# Designing a minibinder against PhoU

The target is the phosphate-specific transport system accessory protein PhoU from Cytophagaceae.

Target sequence: MNLLETELGELKSELIDMTHLVKEQMEKSITAFYTFDHDLAKEVMKNEKRVNGSELKIDSRCEHILALFNPVAIDLRFVVASLKMVSDLERIGDNAEGVCKFLLMSEKPFDPVLIEKMRFKEMTSIVLEMLNTLCESFETDNTKLARTVFSKDEILDEINSNANNVLAEYISGNQDREKVLQAVYLLSMIRKTERVGDYITNISEEIIFYVKAKVLKHKKNKE

Starting binder: MSDADRAIEALVEIAEDSDDPAVVQAALATAEVIAKNQGDEDLVEELKETGEDLLKELEKRREER

Here is the predicted structure of the unmutated complex.
């Protein structure tokens, strides 16, 4: 195993670790929401610094590899893909932090009727399943598994696209300003959760592309 | 003042008071839906313009800091 292969292995290991970290951040943000746990929300906010630190570490490794090893072909493609994936991973963490920010601004639990009408429980269940799938597919180079996130993301898109109509109907009655504000916060959380889905699909596309390129290089080497 | 008018007014106030573009966008998009359901197309356009102006102002304030 040469030095470049060692560096690329460390890069992949660091990306996998960061993927688990942002999954944990999103899991905790969702748990904090349903349990109305401000202390857990504050923990997520504090831990976002670890996500940012992971991004800087991975960026630095990518720069190190480019500067010292002059990678070409598939190895260069993986470094470029890693830079795209780390950016999207950081954005997942940022959105988990954003959910916690709105939760910390809320004095009372969100109305269970609104949560049900918005299909937020379904949405949060799907996005966590997508994150689990992302982690497994990346660890095992399983492109078939990686592709399953796209149809699930369509459900997140549907929920998000309809959310303004649901909110408009909900607040058109006798809702005081505090309840309207909470409802706007939930709508904002829905948009952030939909964005997490989008970032997951972007990362999955990079995994699929890298794994396919690796397979093609293996075929050429045998010929 | 109707319940719909009160809801639109509350949403506009929330947007104007916020430093968060996501809150501004969410509040004004919802106000637009309510105005559209009332058939008030002039108000829909006014709310769109208000949202664009508020988001532009928030972007300018971030750049100046």
């Amino acid at each position: 195993m040469n030095l470049l292969e060692t560096e690329l292995g460390e890069l992949k290991s660091e990306l996998i670790d960061m993927t688990h970290l942002v999954k944990e951040q999103m899991e905790k943000s969702i748990t904090a929401f349903y349990t109305f746990d401000h202390d857990l929300a504050k923990e997520v906010m504090k831990n976002e610094k670890r996500v940012n630190g992971s991004e800087l570490k991975i960026d630095s490794r990518c720069e190190h590899i480019l500067a010292l090893f002059n990678p070409v072909a598939i190895d260069l493609r993986f470094v470029v893909a890693s830079l795209k994936m780390v950016s999207d991973l950081e954005r997942i963490g940022d959105n988990a932090e954003g959910v916690c920010k709105f939760l910390l601004m809320s004095e009372k639990p969100f109305d269970p009727v609104l949560i049900e009408k918005m299909r937020f429980k379904e949405m949060t269940s799907i996005v966590l399943e997508m994150l689990n799938t992302l982690c497994e597919s990346f660890e095992t180079d399983n492109t078939k598994l990686a592709r399953t996130v796209f149809s699930k993301d369509e459900i997140l898109d549907e929920i998000n696209s309809n959310a303004n109509n649901v909110l408009a109907e909900y607040i058109s009655g006798n809702q005081d300003r505090e309840k309207v504000l909470q409802a706007v916060y939930l709508l904002s959380m829905i948009r952030k959760t939909e964005r997490v889905g989008d970032y997951i699909t972007n990362i999955s596309e990079e995994i699929i592309f890298y794994v396919k390129a690796k397979v093609l290089k293996h075929k050429k080497n045998k010929e | 003042m109707s319940d719909a008018d009160r809801a639109i007014e509350a949403l506009v106030e929330i947007a104007e008071d916020s430093d968060d573009p996501a809150v501004v966008q969410a509040a004004l998009a919802t106000a637009e839906v309510i105005a559209k359901n009332q058939g008030d197309e002039d108000l829909v356009e006014e709310l769109k313009e208000t949202g664009e102006d508020l988001l532009k102002e928030l972007e300018k304030r971030r750049e100046e800091r």

None of these binders was made or tested; structures and binding effects alike are predictions.

## Trial 1

Problem: With the starting binder as the reference, what does A27W do in its second helix?

Solution: It scores far below the reference. The binder's small Ala27 rests against target Val184, whereas tryptophan leaves no reliably modelled complex. Its large ring probably cannot fit where the helices approach so closely.

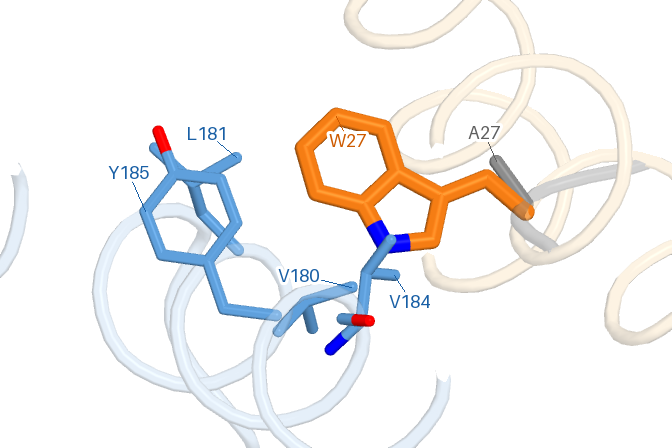
A27W is overlaid on the earlier pose, with the old side chain gray, the new one orange, and target Val180, Leu181, Val184 and Tyr185 blue. Only one of the repeated predictions is pictured each time, with dashes for its possible hydrogen bonds; the text goes by what most predictions agree on, which may be fewer bonds.

## Trial 2

Problem: I14M exchanges one hydrophobic side chain for another in the first helix. How does it fare?

Solution: The variant is expected to be a much weaker binder. Binder Ile14 lies against target Val180 and Leu181, and with methionine the binding arrangement becomes uncertain. This patch may need isoleucine's branched shape as well as its hydrophobicity.

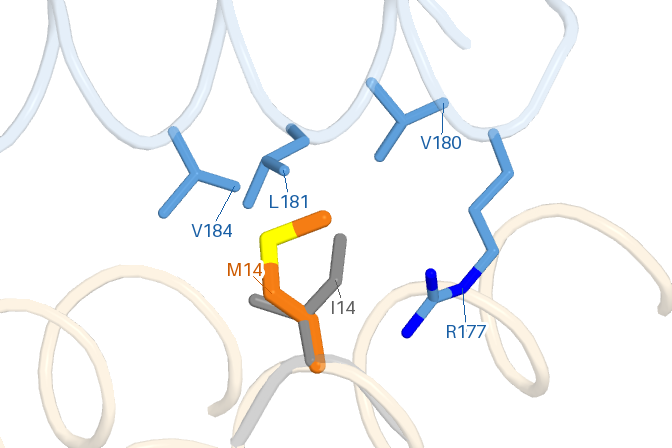
I14M is overlaid on the earlier pose beside target Val180 and Leu181.

## Trial 3

Problem: What follows when A22D adds a negative charge to the second helix?

Solution: The change is predicted to stabilize the complex greatly, and this design becomes the reference. Binder Ala22 only grazes target Ser188, but aspartate forms salt bridges with target Lys192 and Arg195. Binder Gln25 also gains a hydrogen bond to target Arg191, while binder Thr30 loses one to target Asn164. Matching this basic patch with an acid likely explains the gain.

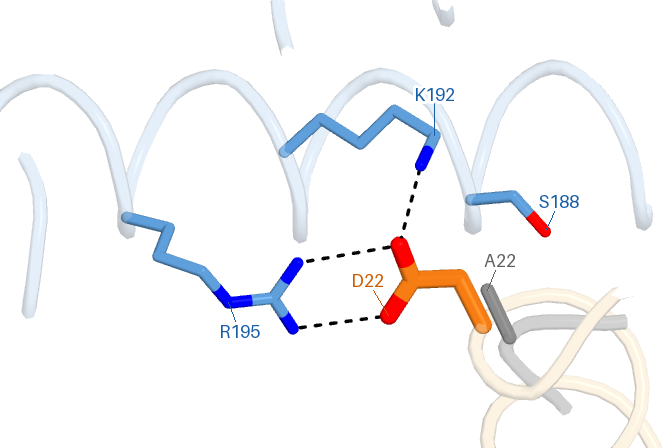
A22D is shown with target Ser188, Lys192 and Arg195.

## Trial 4

Problem: How does T50I, which makes the third helix more hydrophobic, compare?

Solution: It scores about level with the reference and is not kept. Neither threonine nor isoleucine makes lasting contact with the target from here, which probably explains the indifference.

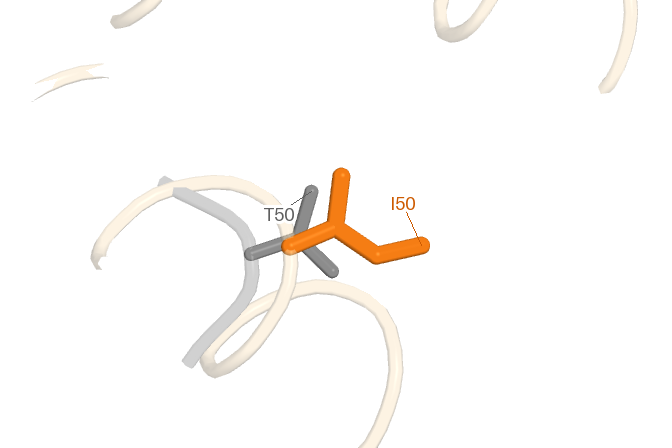
T50I is shown with no target residue near enough to draw.

## Trial 5

Problem: What is the combined effect of D3Y+R6K+E13Y+I34V across the first two helices?

Solution: A much weaker binder is expected. In the reference, binder Asp3 brushes target Ser172 and Gln175, binder Arg6 leans on that same glutamine, binder Glu13 pairs with target Arg177, and binder Ile34 covers target Ala168 and Ile171. The variant cannot be placed reliably, and no single change can be blamed.

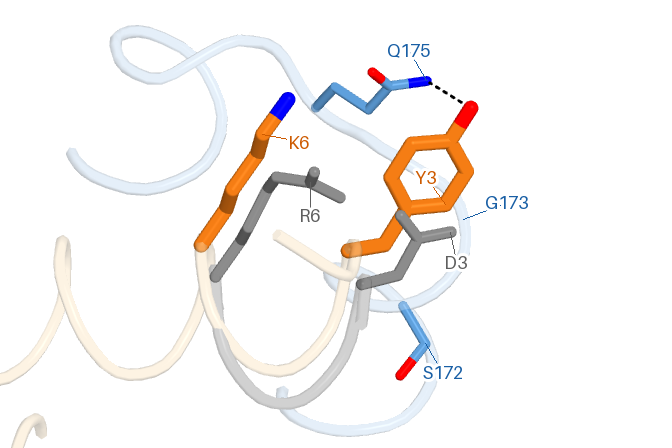
D3Y+R6K appear with target Ser172, Gly173 and Gln175.

## Trial 6

Problem: What happens when R6W puts an aromatic ring on the first helix?

Solution: It is predicted to destabilize the complex severely. Binder Arg6 touches target Gln175, while tryptophan spreads onto target Asn174, Asp176, Arg177 and Val180 as well. Binder Asp3 even gains a hydrogen bond to target Gln175. These added contacts do not explain the loss, though a bulky ring may suit this polar stretch poorly.

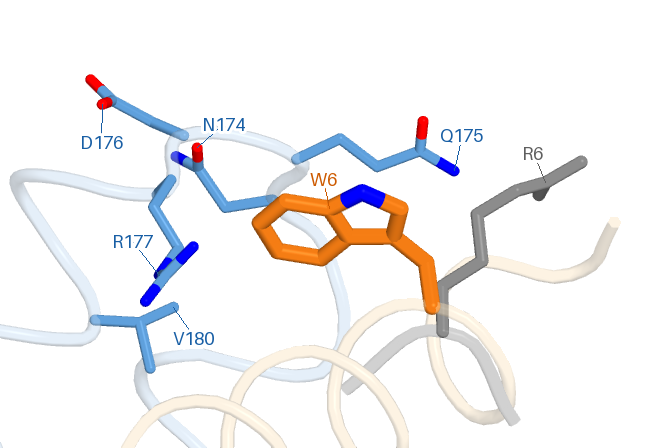
R6W is drawn with target Asn174, Gln175, Asp176, Arg177 and Val180.

## Trial 7

Problem: L11F enlarges a hydrophobic residue in the first helix. What results?

Solution: The design scores below the reference. Binder Leu11 meets target Ile171 and Val180, and phenylalanine also reaches target Leu167 and Val184. However, binder Asp22 loses its salt bridge to target Arg195, and binder Ile14 and Ile34 part from target Arg177 and Ile171, respectively. The ring may shift the binder at these residues' expense.

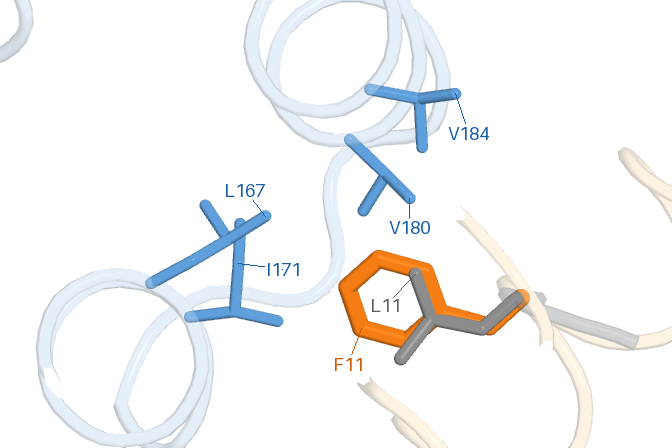
L11F appears among target Leu167, Ile171, Val180 and Val184.

## Trial 8

Problem: What does the longer side chain of V23L do in the second helix?

Solution: The variant is expected to be a weaker binder. Leucine keeps binder Val23's contacts with target Phe102 and Tyr185 and adds target Val184. Binder Asp20 gains a salt bridge to target Lys192, but binder Ile14 and Val33 lose touch with target Arg177 and Asn165, respectively. Again, extra bulk may disturb packing elsewhere.

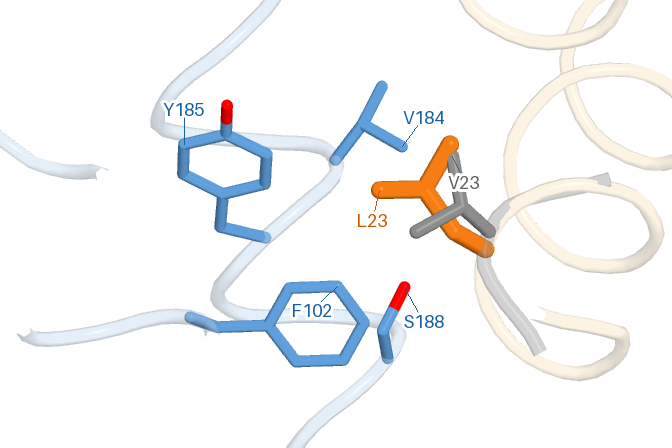
V23L is shown with target Phe102, Val184 and Tyr185.

## Trial 9

Problem: How does A4R, a positive charge early in the first helix, affect the design?

Solution: Predicted stability is essentially unchanged, so the reference stays. Binder Ala4 has no persistent target contact, and arginine only skims target Ser172. The position seems too peripheral to matter much.

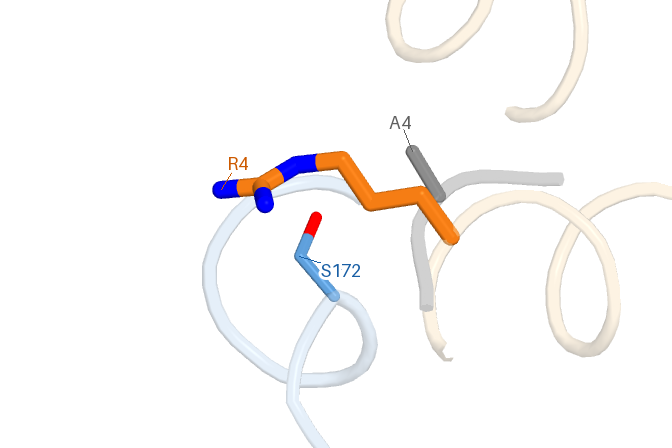
A4R is drawn beside target Ser172.

## Trial 10

Problem: What comes of A26V, which adds a branched side chain to the second helix?

Solution: It scores roughly alongside the reference and is not adopted. Binder Ala26 touches target Leu187. Valine adds target Val184 and a backbone hydrogen bond to target Asn164, which also bonds to binder Thr30. Meanwhile binder Ala27 loses its contact with target Val184, so gains and losses may cancel.

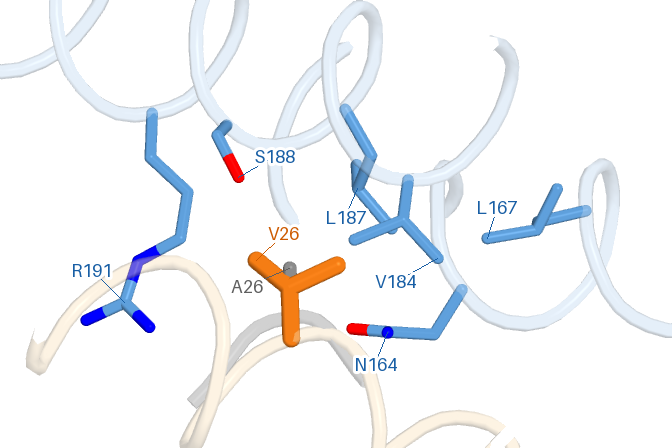
A26V appears with target Asn164, Val184 and Leu187.

## Trial 11

Problem: How does the same position respond to A26Y?

Solution: The change is predicted to destabilize the complex. Tyrosine retains alanine's contact with target Leu187 and, like valine, makes a backbone hydrogen bond to target Asn164. It also presses against target Arg191, which loses its hydrogen bond to binder Gln25. The site may have room for a modest side chain but be crowded by a ring.

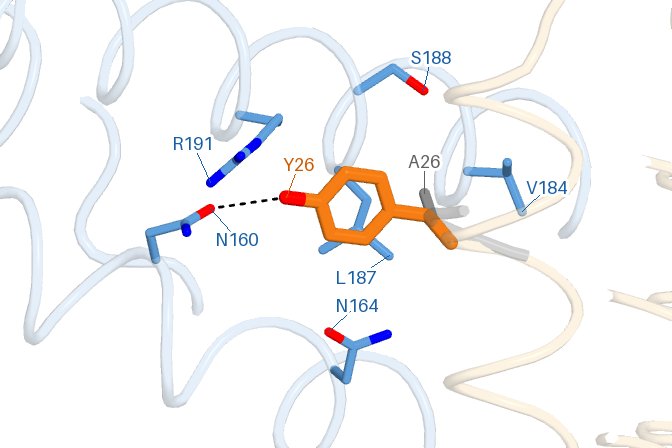
A26Y is shown with target Asn164, Leu187 and Arg191.

## Trial 12

Problem: What does L11K do by adding a positive charge to the first helix?

Solution: It scores far below the reference. Binder Leu11 nestles against target Ile171 and Val180, while lysine yields no dependable bound structure. Burying a charge there is probably costly. Together with L11F, this suggests that both size and hydrophobicity matter.

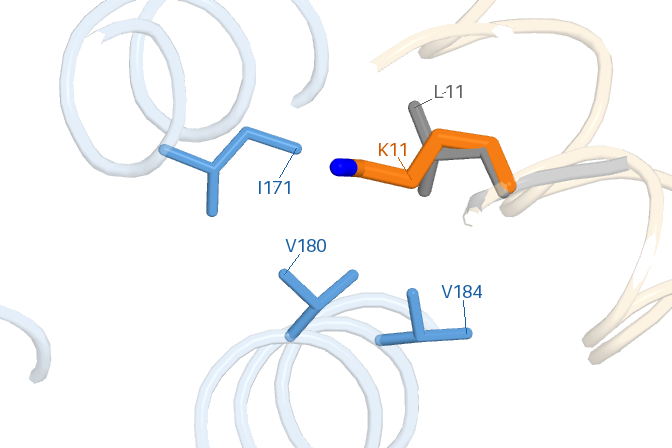
L11K is overlaid on the earlier pose near target Ile171, Val180 and Val184.

## Trial 13

Problem: V33T trades a methyl group for a hydroxyl in the second helix. What is the effect?

Solution: A stronger binder is expected, and it becomes the reference. Binder Val33 contacts target Asn165 and Ala168, whereas threonine sits against target Asn164 and Asn165. A polar side chain may suit these amides, although no hydrogen bond appears. Other shifts could contribute: binder Asp20 gains a salt bridge to target Lys101, while some contacts disappear, including binder Gln25's bond to target Arg191.

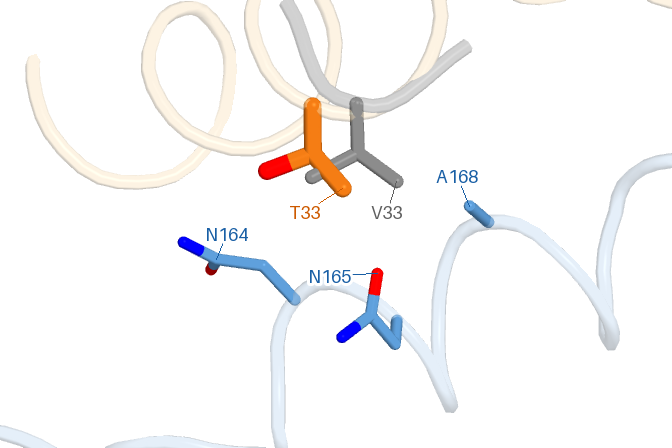
V33T is drawn with target Asn164, Asn165 and Ala168.

## Trial 14

Problem: How does D3S+E13K+D17E+D20T, in the first helix and following loop, compare?

Solution: The set is predicted to destabilize the complex greatly. Binder positions 3 and 13 touch the target only lightly afterward, and binder Glu17 preserves the salt bridge to target Arg177. Binder Thr20 still meets target Phe102 but lacks aspartate's bridge to target Lys101. Losing negative charge plausibly hurts, though this trial cannot separate the changes.

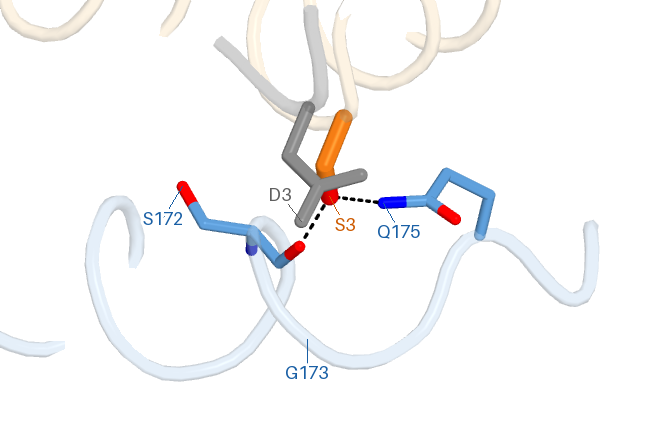
D3S appears with target Ser172, Gly173 and Gln175.

## Trial 15

Problem: What happens when D20N alone turns that loop's acid into an amide?

Solution: The design scores far below the reference. Binder Asp20 pairs with target Lys101 and rests on target Phe102, but asparagine merely grazes target Phe102 and Met105. Since the two side chains are similar in size, charge is probably what matters.

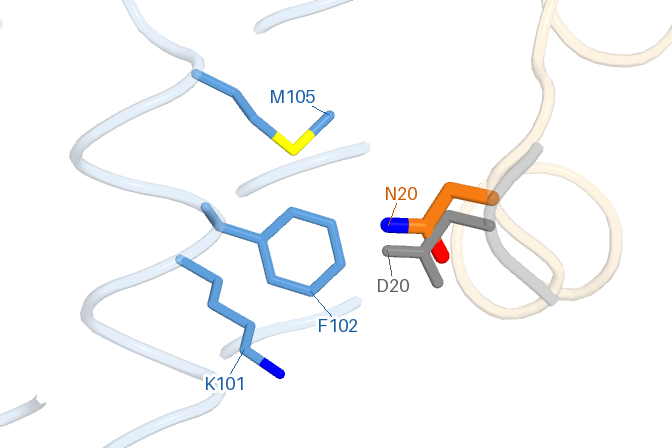
D20N is shown with target Lys101, Phe102 and Met105.

## Trial 16

Problem: What does D3P do at the start of the first helix?

Solution: The variant is expected to be a much weaker binder. Binder Asp3 lies against target Ser172, while proline only brushes target Ser172 and Gln175. That small difference hardly explains the drop; lost charge or altered backbone geometry might contribute.

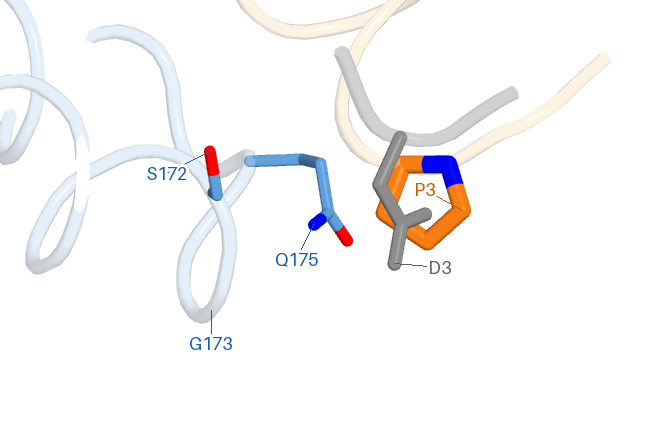
D3P is drawn near target Ser172, Gly173 and Gln175.

## Trial 17

Problem: What is the joint result of A7G+A10I+E13S+A26N in the first two helices?

Solution: The combination scores above the reference and replaces it. Binder Gly7 loosens alanine's contact with target Ile171, while binder Ile10 extends beyond alanine's partner, target Val180, to target Gln175 and Arg177. Binder Ser13 hydrogen-bonds to target Arg177, which glutamate only grazes in the reference. Binder Asn26 stays against target Leu187 and adds a hydrogen bond to target Ser188. Broader packing and short polar side chains may both help, but no change is isolated.

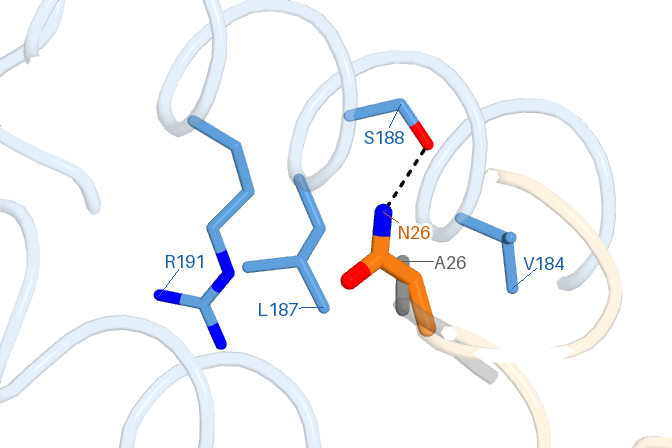
A26N appears with target Val184, Leu187, Ser188 and Arg191.

## What this target wants from a binder

The best design carries A7G+A10I+E13S+A22D+A26N+V33T. It scores far above the start, and its interface is confidently predicted.

Final binder: MSDADRGIEILVSIAEDSDDPDVVQNALATAETIAKNQGDEDLVEELKETGEDLLKELEKRREER

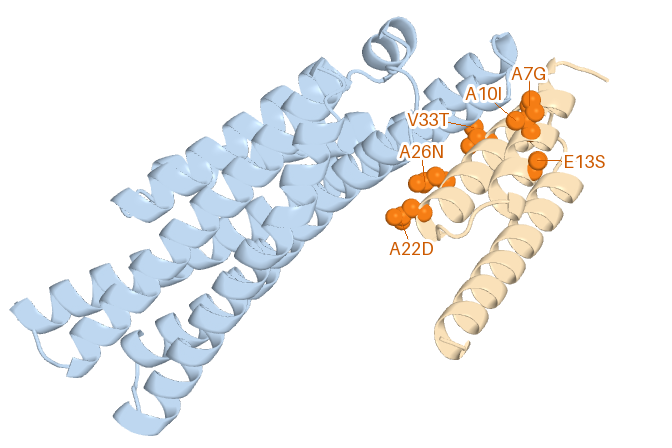
The final complex shows the target in pale blue, the binder in pale orange, and side chains that differ from the start as orange spheres.

The predictions favor a closely fitted hydrophobic center. Binder Leu11 and Ile14 cover target Ile171, Val180 and Leu181, binder Val23 meets target Phe102 and Tyr185, and the small binder Ala27 faces target Val184.

Around that center, they favor acids opposite basic residues. The clearest cases are binder Asp20 with target Lys101 and binder Asp22 with target Lys192; binder Asp17 also pairs with target Arg177. Threonine is preferred to valine at binder position 33, while binder Gly7, Ile10, Ser13 and Asn26 are supported only as a group.

The predictions argue against aromatic rings at binder positions 6, 11, 26 and 27, longer chains at 14 and 23, lysine at 11, proline at 3, and removing the charge at 20. Touching more of the target is not enough: shape and charge apparently have to match.